User: The target is a Roadblock/LAMTOR2 domain-containing protein from unclassified Candidatus Bathyarchaeota.

Target sequence: MEECGVVKAGELREVLNSIRDEVPGIRALAVISYDGFVIESFMPSSVDEDLMAAMGSSVLSIAERMGLDLRLGNFELGIVAGSDGYLLLTRAGREAILMVLVNKEVKLGVALYSVKRAAVKVAKALEGVSVEELIASRWAEMA

Starting minibinder: DSEEEKEEAMEELKEEMIEELRKFRHPIKKAKAALASSSDSSSSDSSVGIVADAEKLVELILEYIKEAKELVKELKKKFRKQ

In silico complex, binder last:
């Protein structure tokens, strides 16, 4: 039997590559667990991916609190809009968030459409494998 | 000294890595759940600490990730000695 974590990691990488092809202005993207572990990423080497994932997880916690208090239902999407770009955080299944950093020149509607489609694919790729298995496979390869 | 023994050791290493990751994820999940659980309105002063709790949550996550990565390095070293 093949290891599920390795197959799902390859499938996840393909999903991330496809959104990069659809939206040329993407500067960085990652799939993180709700608790801040990096599952897969394409980020510049100058970026501390662990820090960014931890910050994304913390933002998610506040957004979930706001959603509960304001009766918005489950978290689906967050946008941090700056003068030079957008950070999109979108729910990808029960345990993951897809984070996408885009240039300001990218039309937000185009980015949102592509990212929402990718989030469905990410959620499907994560079915049947635990986040721990994916993280362990990634960390086994790093050394 | 068989290839089966080496494969069993690799599988044991992966199982230990997964189990340790679960241990490190548990306190993070509890901290996040505590931050998200606001329906208990027994204390009004808890709303003032939400921003500080979010900053501490980032610090907590990073510390647990750092510790988990160090432990995985030690586990890998034990596997190589076998």
């Amino acid at each position: 039997m093949e290891e599920c974590g390795v197959v799902k990691a390859g499938e996840l990488r393909e999903v991330l590559n496809s959104i990069r092809d659809e939206v040329p202005g993407i500067r960085a993207l990652a799939v993180i667990s709700y608790d801040g572990f990096v599952i897969e990423s394409f980020m510049p080497s100058s970026v501390d991916e662990d820090l960014m994932a931890a910050m994304g997880s913390s933002v998610l916690s506040i957004a979930e609190r706001m959603g509960l208090d304001l009766r918005l239902g489950n978290f689906e999407l967050g946008i941090v809009a700056g003068s030079d770009g957008y950070l999109l955080l979108t729910r990808a299944g029960r345990e993951a968030i897809l984070m996408v950093l885009v240039n300001k020149e990218v039309k937000l509607g185009v980015a949102l459409y592509s990212v929402k489609r990718a989030a469905v694919k990410v959620a499907k790729a994560l079915e049947g494998v635990s986040v721990e298995e994916l993280i362990a496979s990634r960390w086994a390869e790093m050394a | 000294d068989s290839e089966e023994e080496k494969e069993e050791a690799m599988e044991e290493l992966k199982e230990e890595m997964i189990e340790e990751l679960r241990k490190f994820r548990h306190p993070i999940k509890k901290a996040k759940a505590a931050l998200a659980s606001s329906s208990d309105s027994s204390s009004s002063d808890s709303s003032v600490g939400i921003v500080a709790d979010a900053e501490k949550l980032v610090e907590l996550i990073l510390e647990y990730i750092k510790e988990a990565k160090e432990l995985v390095k030690e586990l890998k070293k034990k596997f190589r000695k076998q």

Advisor: All structures and binding effects here are inferred by computation rather than measured.

User: The first variant changes the binder from M to L at position 17 and R to V at position 25. M17 rests on target A136, W139 and A140; R25 forms salt bridges with target D35 and E132. Help, hindrance or neither?

Advisor: Neither, by prediction, so the parent sequence stays. L17 keeps the same contacts. V25 loses both bridges, but binder K29 gains one to target D35, perhaps compensating.

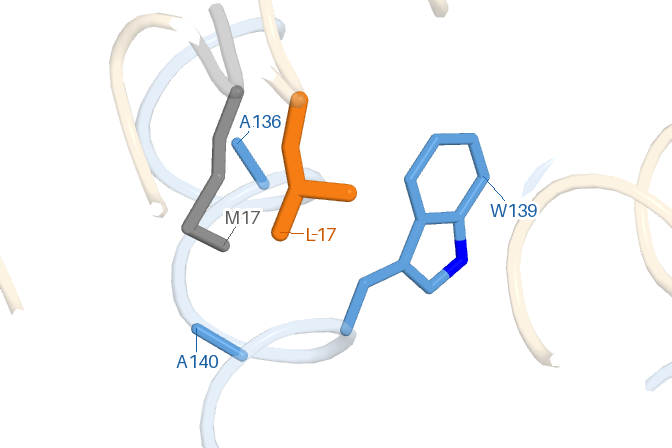
M to L at position 17, old side chain gray and new orange, with target A136, W139 and A140 in blue. In every panel, a dashed line is a polar contact in that particular model; the text follows the consensus of the predictions, so the two can differ.

User: Next come R to E at position 22, K to E at position 32 and K to D at position 69. R22 touches target E132, K32 hydrogen-bonds to target Y34 and S57, and K69 pairs with target D50. Does binding improve on the parent sequence?

Advisor: No, predicted binding declines, and no reliable pose emerges. The new acids may repel the target's acidic residues.

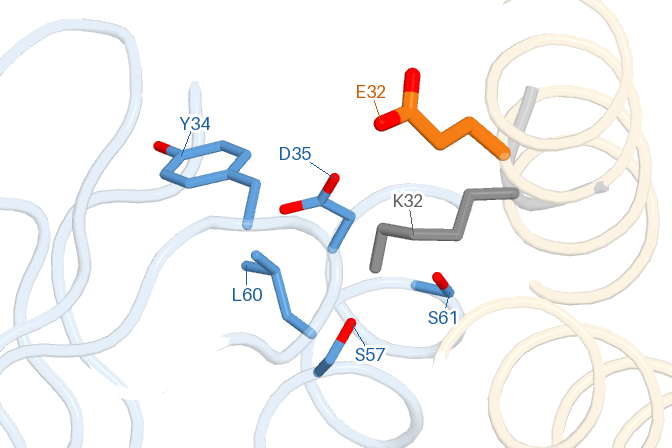
K to E at position 32, overlaid on the parent's pose, with target Y34, S57 and S61.

User: Could I to V at position 18, K to R at position 29 and D to A at position 40 boost binding? I18 touches target E132, E133 and A136, K29 grazes target D35, and D40 has no stable contact.

Advisor: Yes, a boost is predicted, and this becomes the parent sequence. V18 keeps target E133 and A136, while R29 forms a salt bridge with target D35, a plausible contributor.

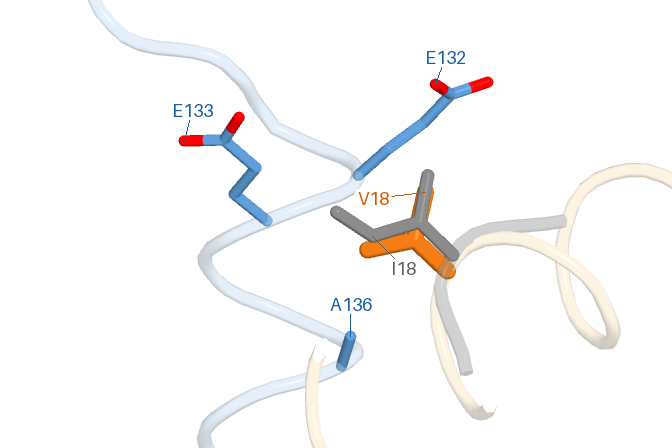
I to V at position 18, with target E132, E133 and A136.

User: Gain, loss or no change from K to R at position 32, S to A at position 38 and I to F at position 65? K32 hydrogen-bonds to target Y34, S57 and S61, and S38 to target R65; I65 meets target F37 and D50.

Advisor: A large predicted loss, without a dependable pose. Arginine and phenylalanine may be too bulky for these sites.

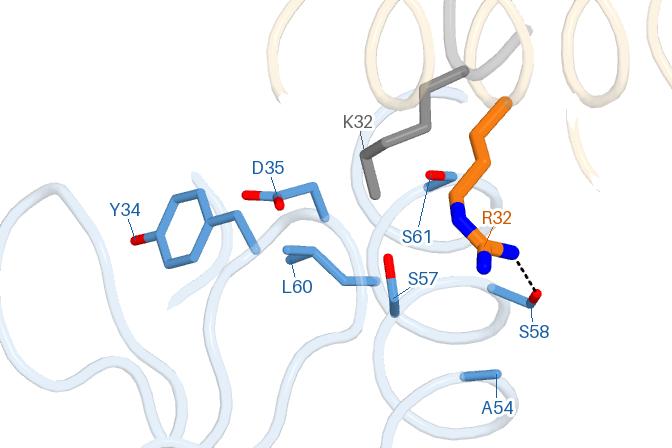
K to R at position 32, with target Y34, S57 and S61.

User: Are K to R at position 14, R to K at position 25 and I to V at position 61 bad news? K14 touches target S137, R25 pairs with target D35 and E132, and I61 covers target G36, F37 and A54.

Advisor: Yes, bad news for modelled binding. R14 only skims the surface, K25 keeps just target E132, and V61 just target A54. Thinner packing may contribute.

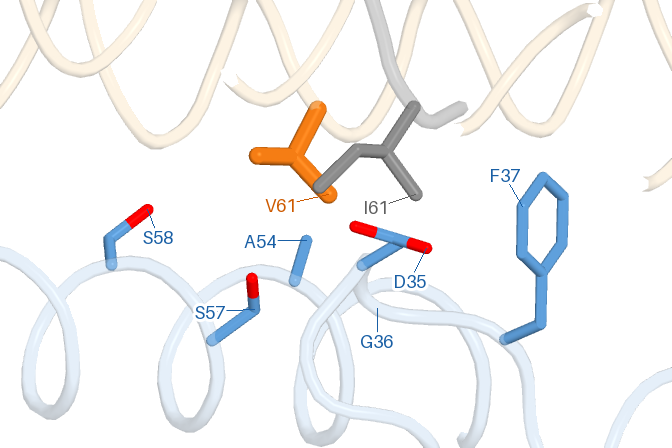
I to V at position 61, with target G36, F37 and A54.

User: Predict the consequence of D to L at position 53 and I to V at position 65. D53 has no lasting contact; I65 lies against target F37 and D50.

Advisor: Much stronger engagement is expected, and both mutations carry forward. V65 keeps those partners and L53 gains none. Binder Y64 now reaches target F37, and binder K14 pairs with target E141. The smaller valine may let the helices settle, or leucine may stabilize its helix.

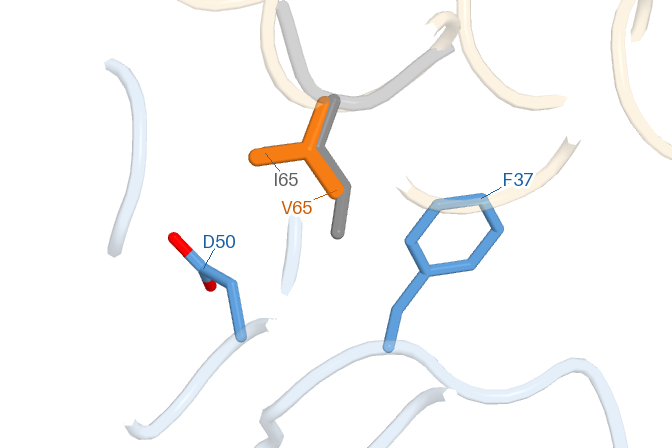
I to V at position 65, with target F37 and D50.

User: What is your verdict on L to V at position 21, I to Q at position 61 and K to Y at position 76? L21 touches target F37, E132, I135 and W139; I61 covers target G36, F37 and A54; K76 hydrogen-bonds to the target backbone at A140 and M142.

Advisor: A major predicted hindrance, leaving the binder's placement uncertain. A shorter side chain and a polar one may weaken the hydrophobic cover over target F37.

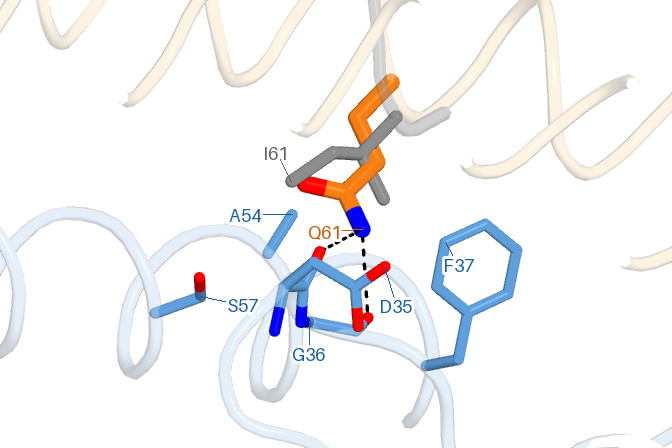
I to Q at position 61, with target G36, F37 and A54.

User: Do R to Y at position 25, L to Y at position 35 and Y to F at position 64 improve on the parent sequence? R25 pairs with target E132, L35 touches target S58, S61 and I62, and Y64 meets target F37.

Advisor: No, computed binding declines sharply, with no trustworthy pose. A ring may fit poorly at position 35, though no mutation is tested alone.

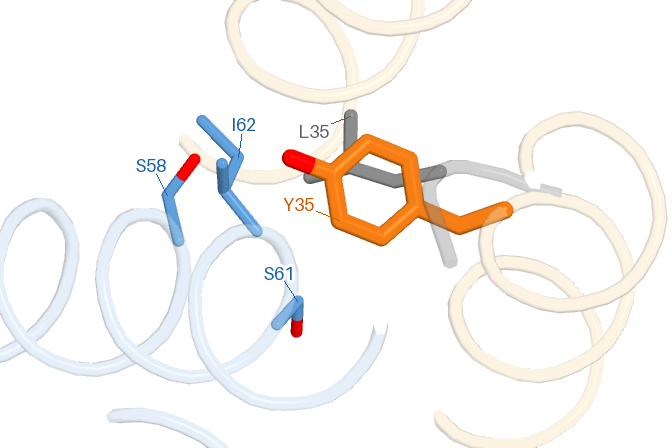
L to Y at position 35, with target S58, S61 and I62.

User: Could I to V at position 28, L to F at position 35 and K to I at position 76 strengthen binding? I28 touches target D35 and F37, L35 meets target S58, S61 and I62, and K76 bonds to the target backbone.

Advisor: No, it is predicted to fall steeply, and the pose is unresolved. Isoleucine cannot supply lysine's side-chain hydrogen bonds, and a ring at position 35 is again suspect.

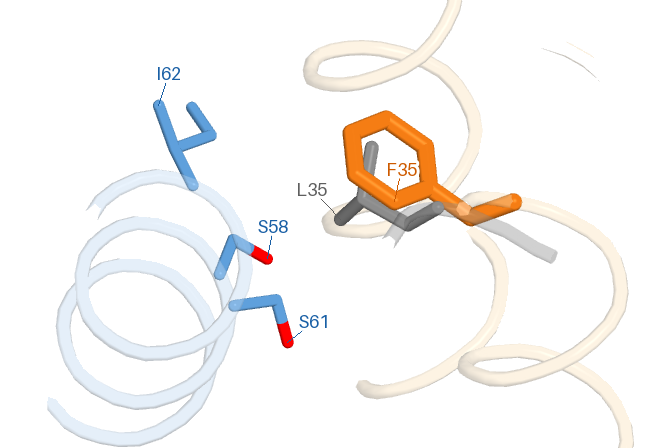
L to F at position 35, with target S58, S61 and I62.

User: Gain, loss or no change from F to W at position 24, A to P at position 36 and K to G at position 69? F24 touches target F37 and W139, A36 grazes target S61 and R65, and K69 contacts target D50 and M142.

Advisor: A large computed loss, with no credible placement. Proline and glycine may destabilize the helices, and glycine cannot form the salt bridge to target D50.

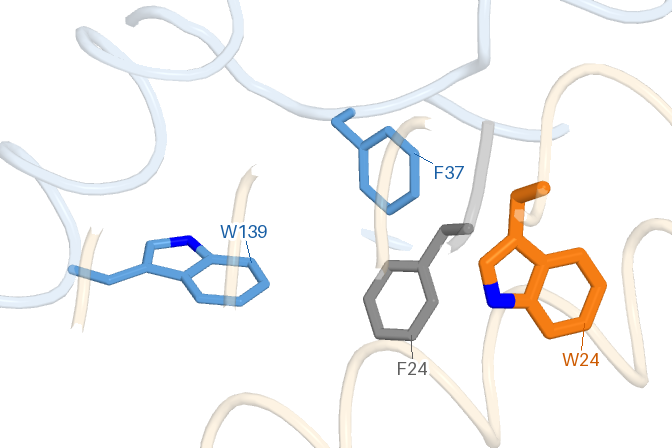
F to W at position 24, with target F37 and W139.

User: Are M to F at position 17, L to M at position 35 and V to E at position 58 bad news? M17 touches target A136; L35 meets target S58, S61 and I62; V58 sits on target A54 and M55.

Advisor: Yes, very bad news for predicted binding. No clear pose emerges, but burying glutamate against a nonpolar patch is probably costly.

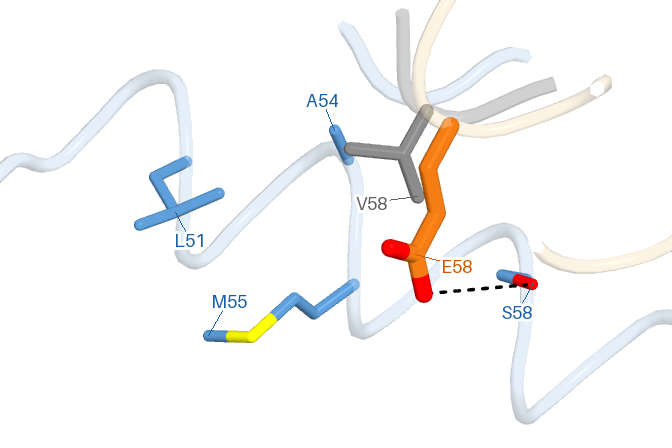
V to E at position 58, with target A54 and M55.

User: Predict the effect of M to L at position 17, F to Y at position 24 and S to M at position 38. M17 touches target A136, F24 meets target F37 and W139, and S38 now lacks a regular partner.

Advisor: Much weaker engagement is expected. L17 touches target A136, W139 and A140, while Y24 and M38 hold no stable contact. Since L17 appears tolerated in the first variant, lost aromatic packing is a likelier cause.

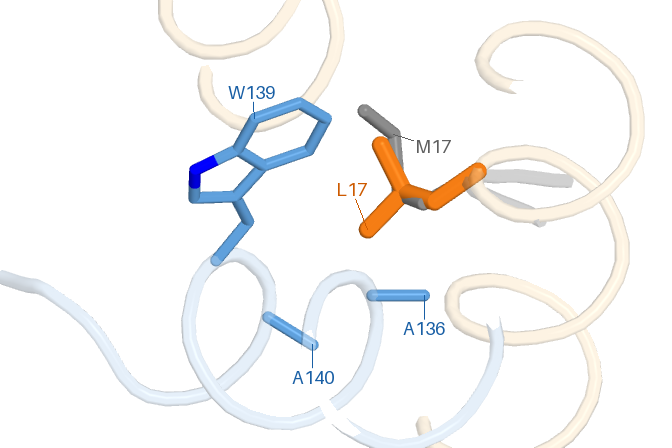
M to L at position 17, with target A136, W139 and A140.

User: Do K to M at position 32 and I to N at position 50 help, hinder or neither? K32 hydrogen-bonds to target Y34, S57 and S61; I50 touches target I62.

Advisor: They greatly hinder modelled binding. M32 rests on target Y34 and D35 without those bonds, while N50 and binder F24 lose their packing. Both the polar and hydrophobic losses may matter.

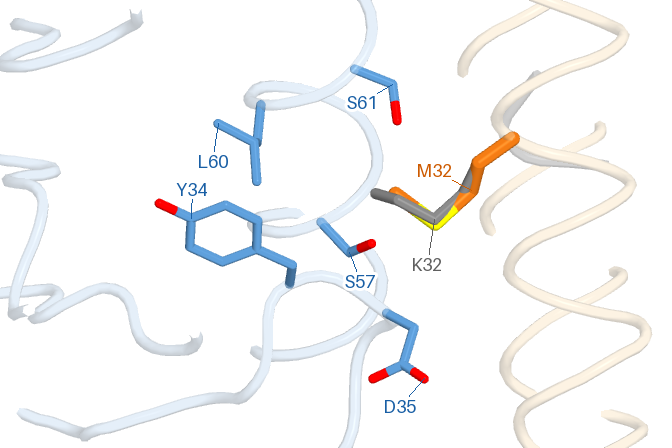
K to M at position 32, with target Y34, D35, S57 and S61.

User: Does a variant with R to K at position 25, L to G at position 35 and V to Y at position 65 outdo the parent sequence? R25 pairs with target E132; L35 meets target S58, S61 and I62; V65 touches target F37 and D50.

Advisor: No, predicted binding is far poorer, with no convincing pose. Glycine removes a packing side chain, and tyrosine, like phenylalanine, may overcrowd position 65.

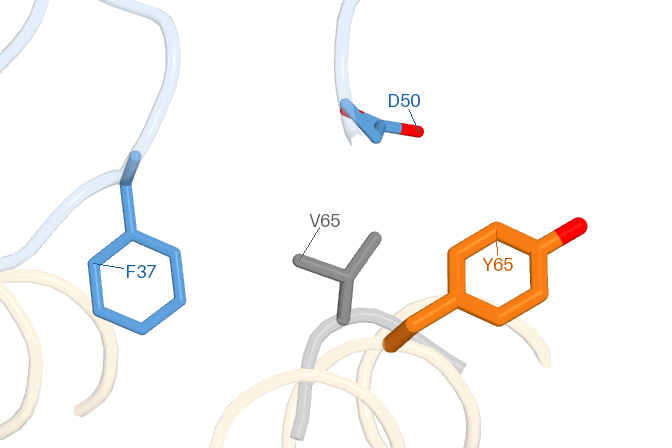
V to Y at position 65, overlaid on the parent's pose, with target F37 and D50.

User: Could R to K at position 22, S to V at position 39 and A to F at position 54 boost binding? R22 pairs with target E132, S39 brushes target R65, and A54 grazes target S58 and I62.

Advisor: Yes, computed binding rises, making this the parent sequence. K22 loses the bridge, but V39 packs against target I62 and R65, and F54 against target S58, V59 and I62. The added hydrophobic contact probably outweighs that loss.

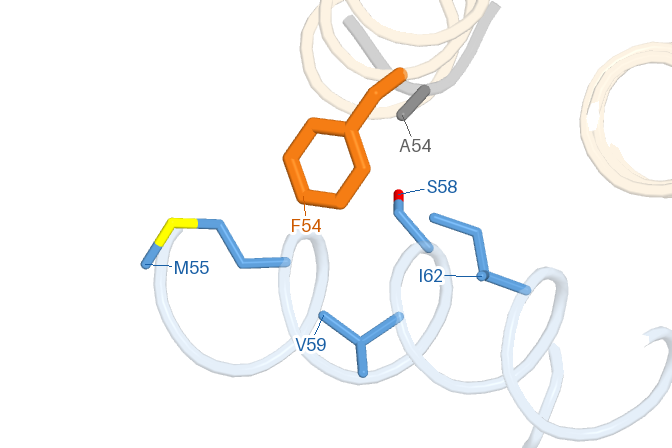
A to F at position 54, with target S58, V59 and I62.

User: Gain, loss or no change from K to M at position 14 and A to W at position 40? K14 touches target S137 and pairs with target E141; A40 now meets target R65.

Advisor: A predicted loss. W40 still meets target R65, while M14 touches target A136 and S137 without a salt bridge. Binder L21 also leaves target F37, and either lost contact may contribute.

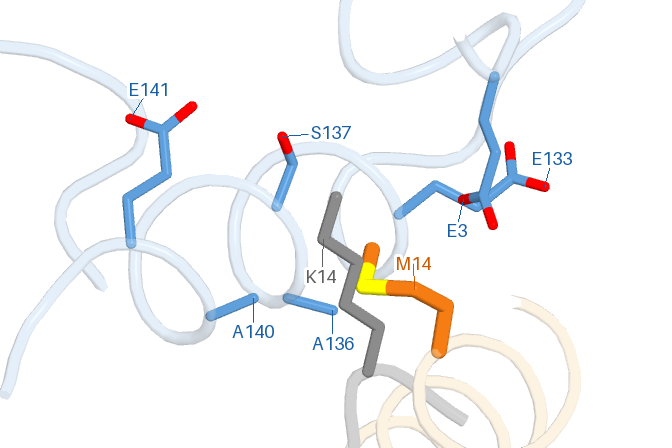
K to M at position 14, with target A136, S137 and E141.

User: Which design is best overall?

Advisor: The one carrying V18, K22, R29, V39, A40, L53, F54 and V65. It is predicted to bind far better than the start, with a confidently modelled interface.

Final sequence: DSEEEKEEAMEELKEEMVEELKKFRHPIRKAKAALASSVASSSSDSSVGIVALFEKLVELILEYVKEAKELVKELKKKFRKQ

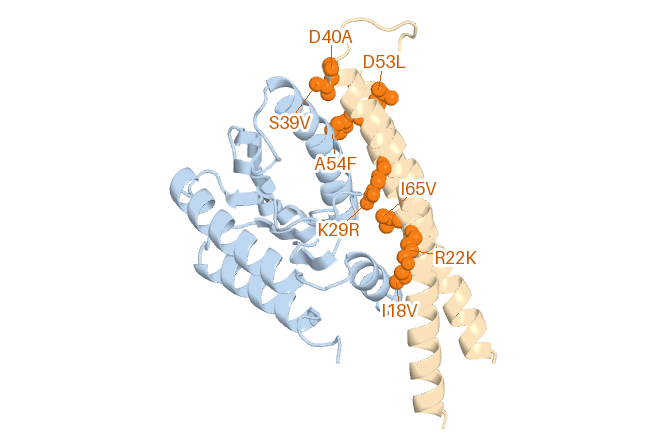
The final complex, target pale blue and binder pale orange, with side chains that differ from the start as orange spheres.

User: What does this target want from a binder?

Advisor: The predictions favor hydrophobic packing from both helices. Binder L21, F24, I28, I61, Y64 and a compact V65 surround target F37, while binder L21, F24, A68 and V72 cover target W139. Binder V58 and L62 meet target A54, and binder L35, V39 and an aromatic F54 gather around target I62.

They also favor positive side chains: binder K14, R25, R29 and K69 pair with target E141, E132, D35 and D50, respectively. Binder K32 hydrogen-bonds to target Y34 and S57, and binder K76 to the target backbone at A140 and M142.

Because the mutations come in groups, individual preferences remain inferences. On the binder, the predictions argue against replacing K32 or L35, rings at position 65, shorter or polar residues at position 61, acids facing acidic or nonpolar patches, and proline or glycine within the helices.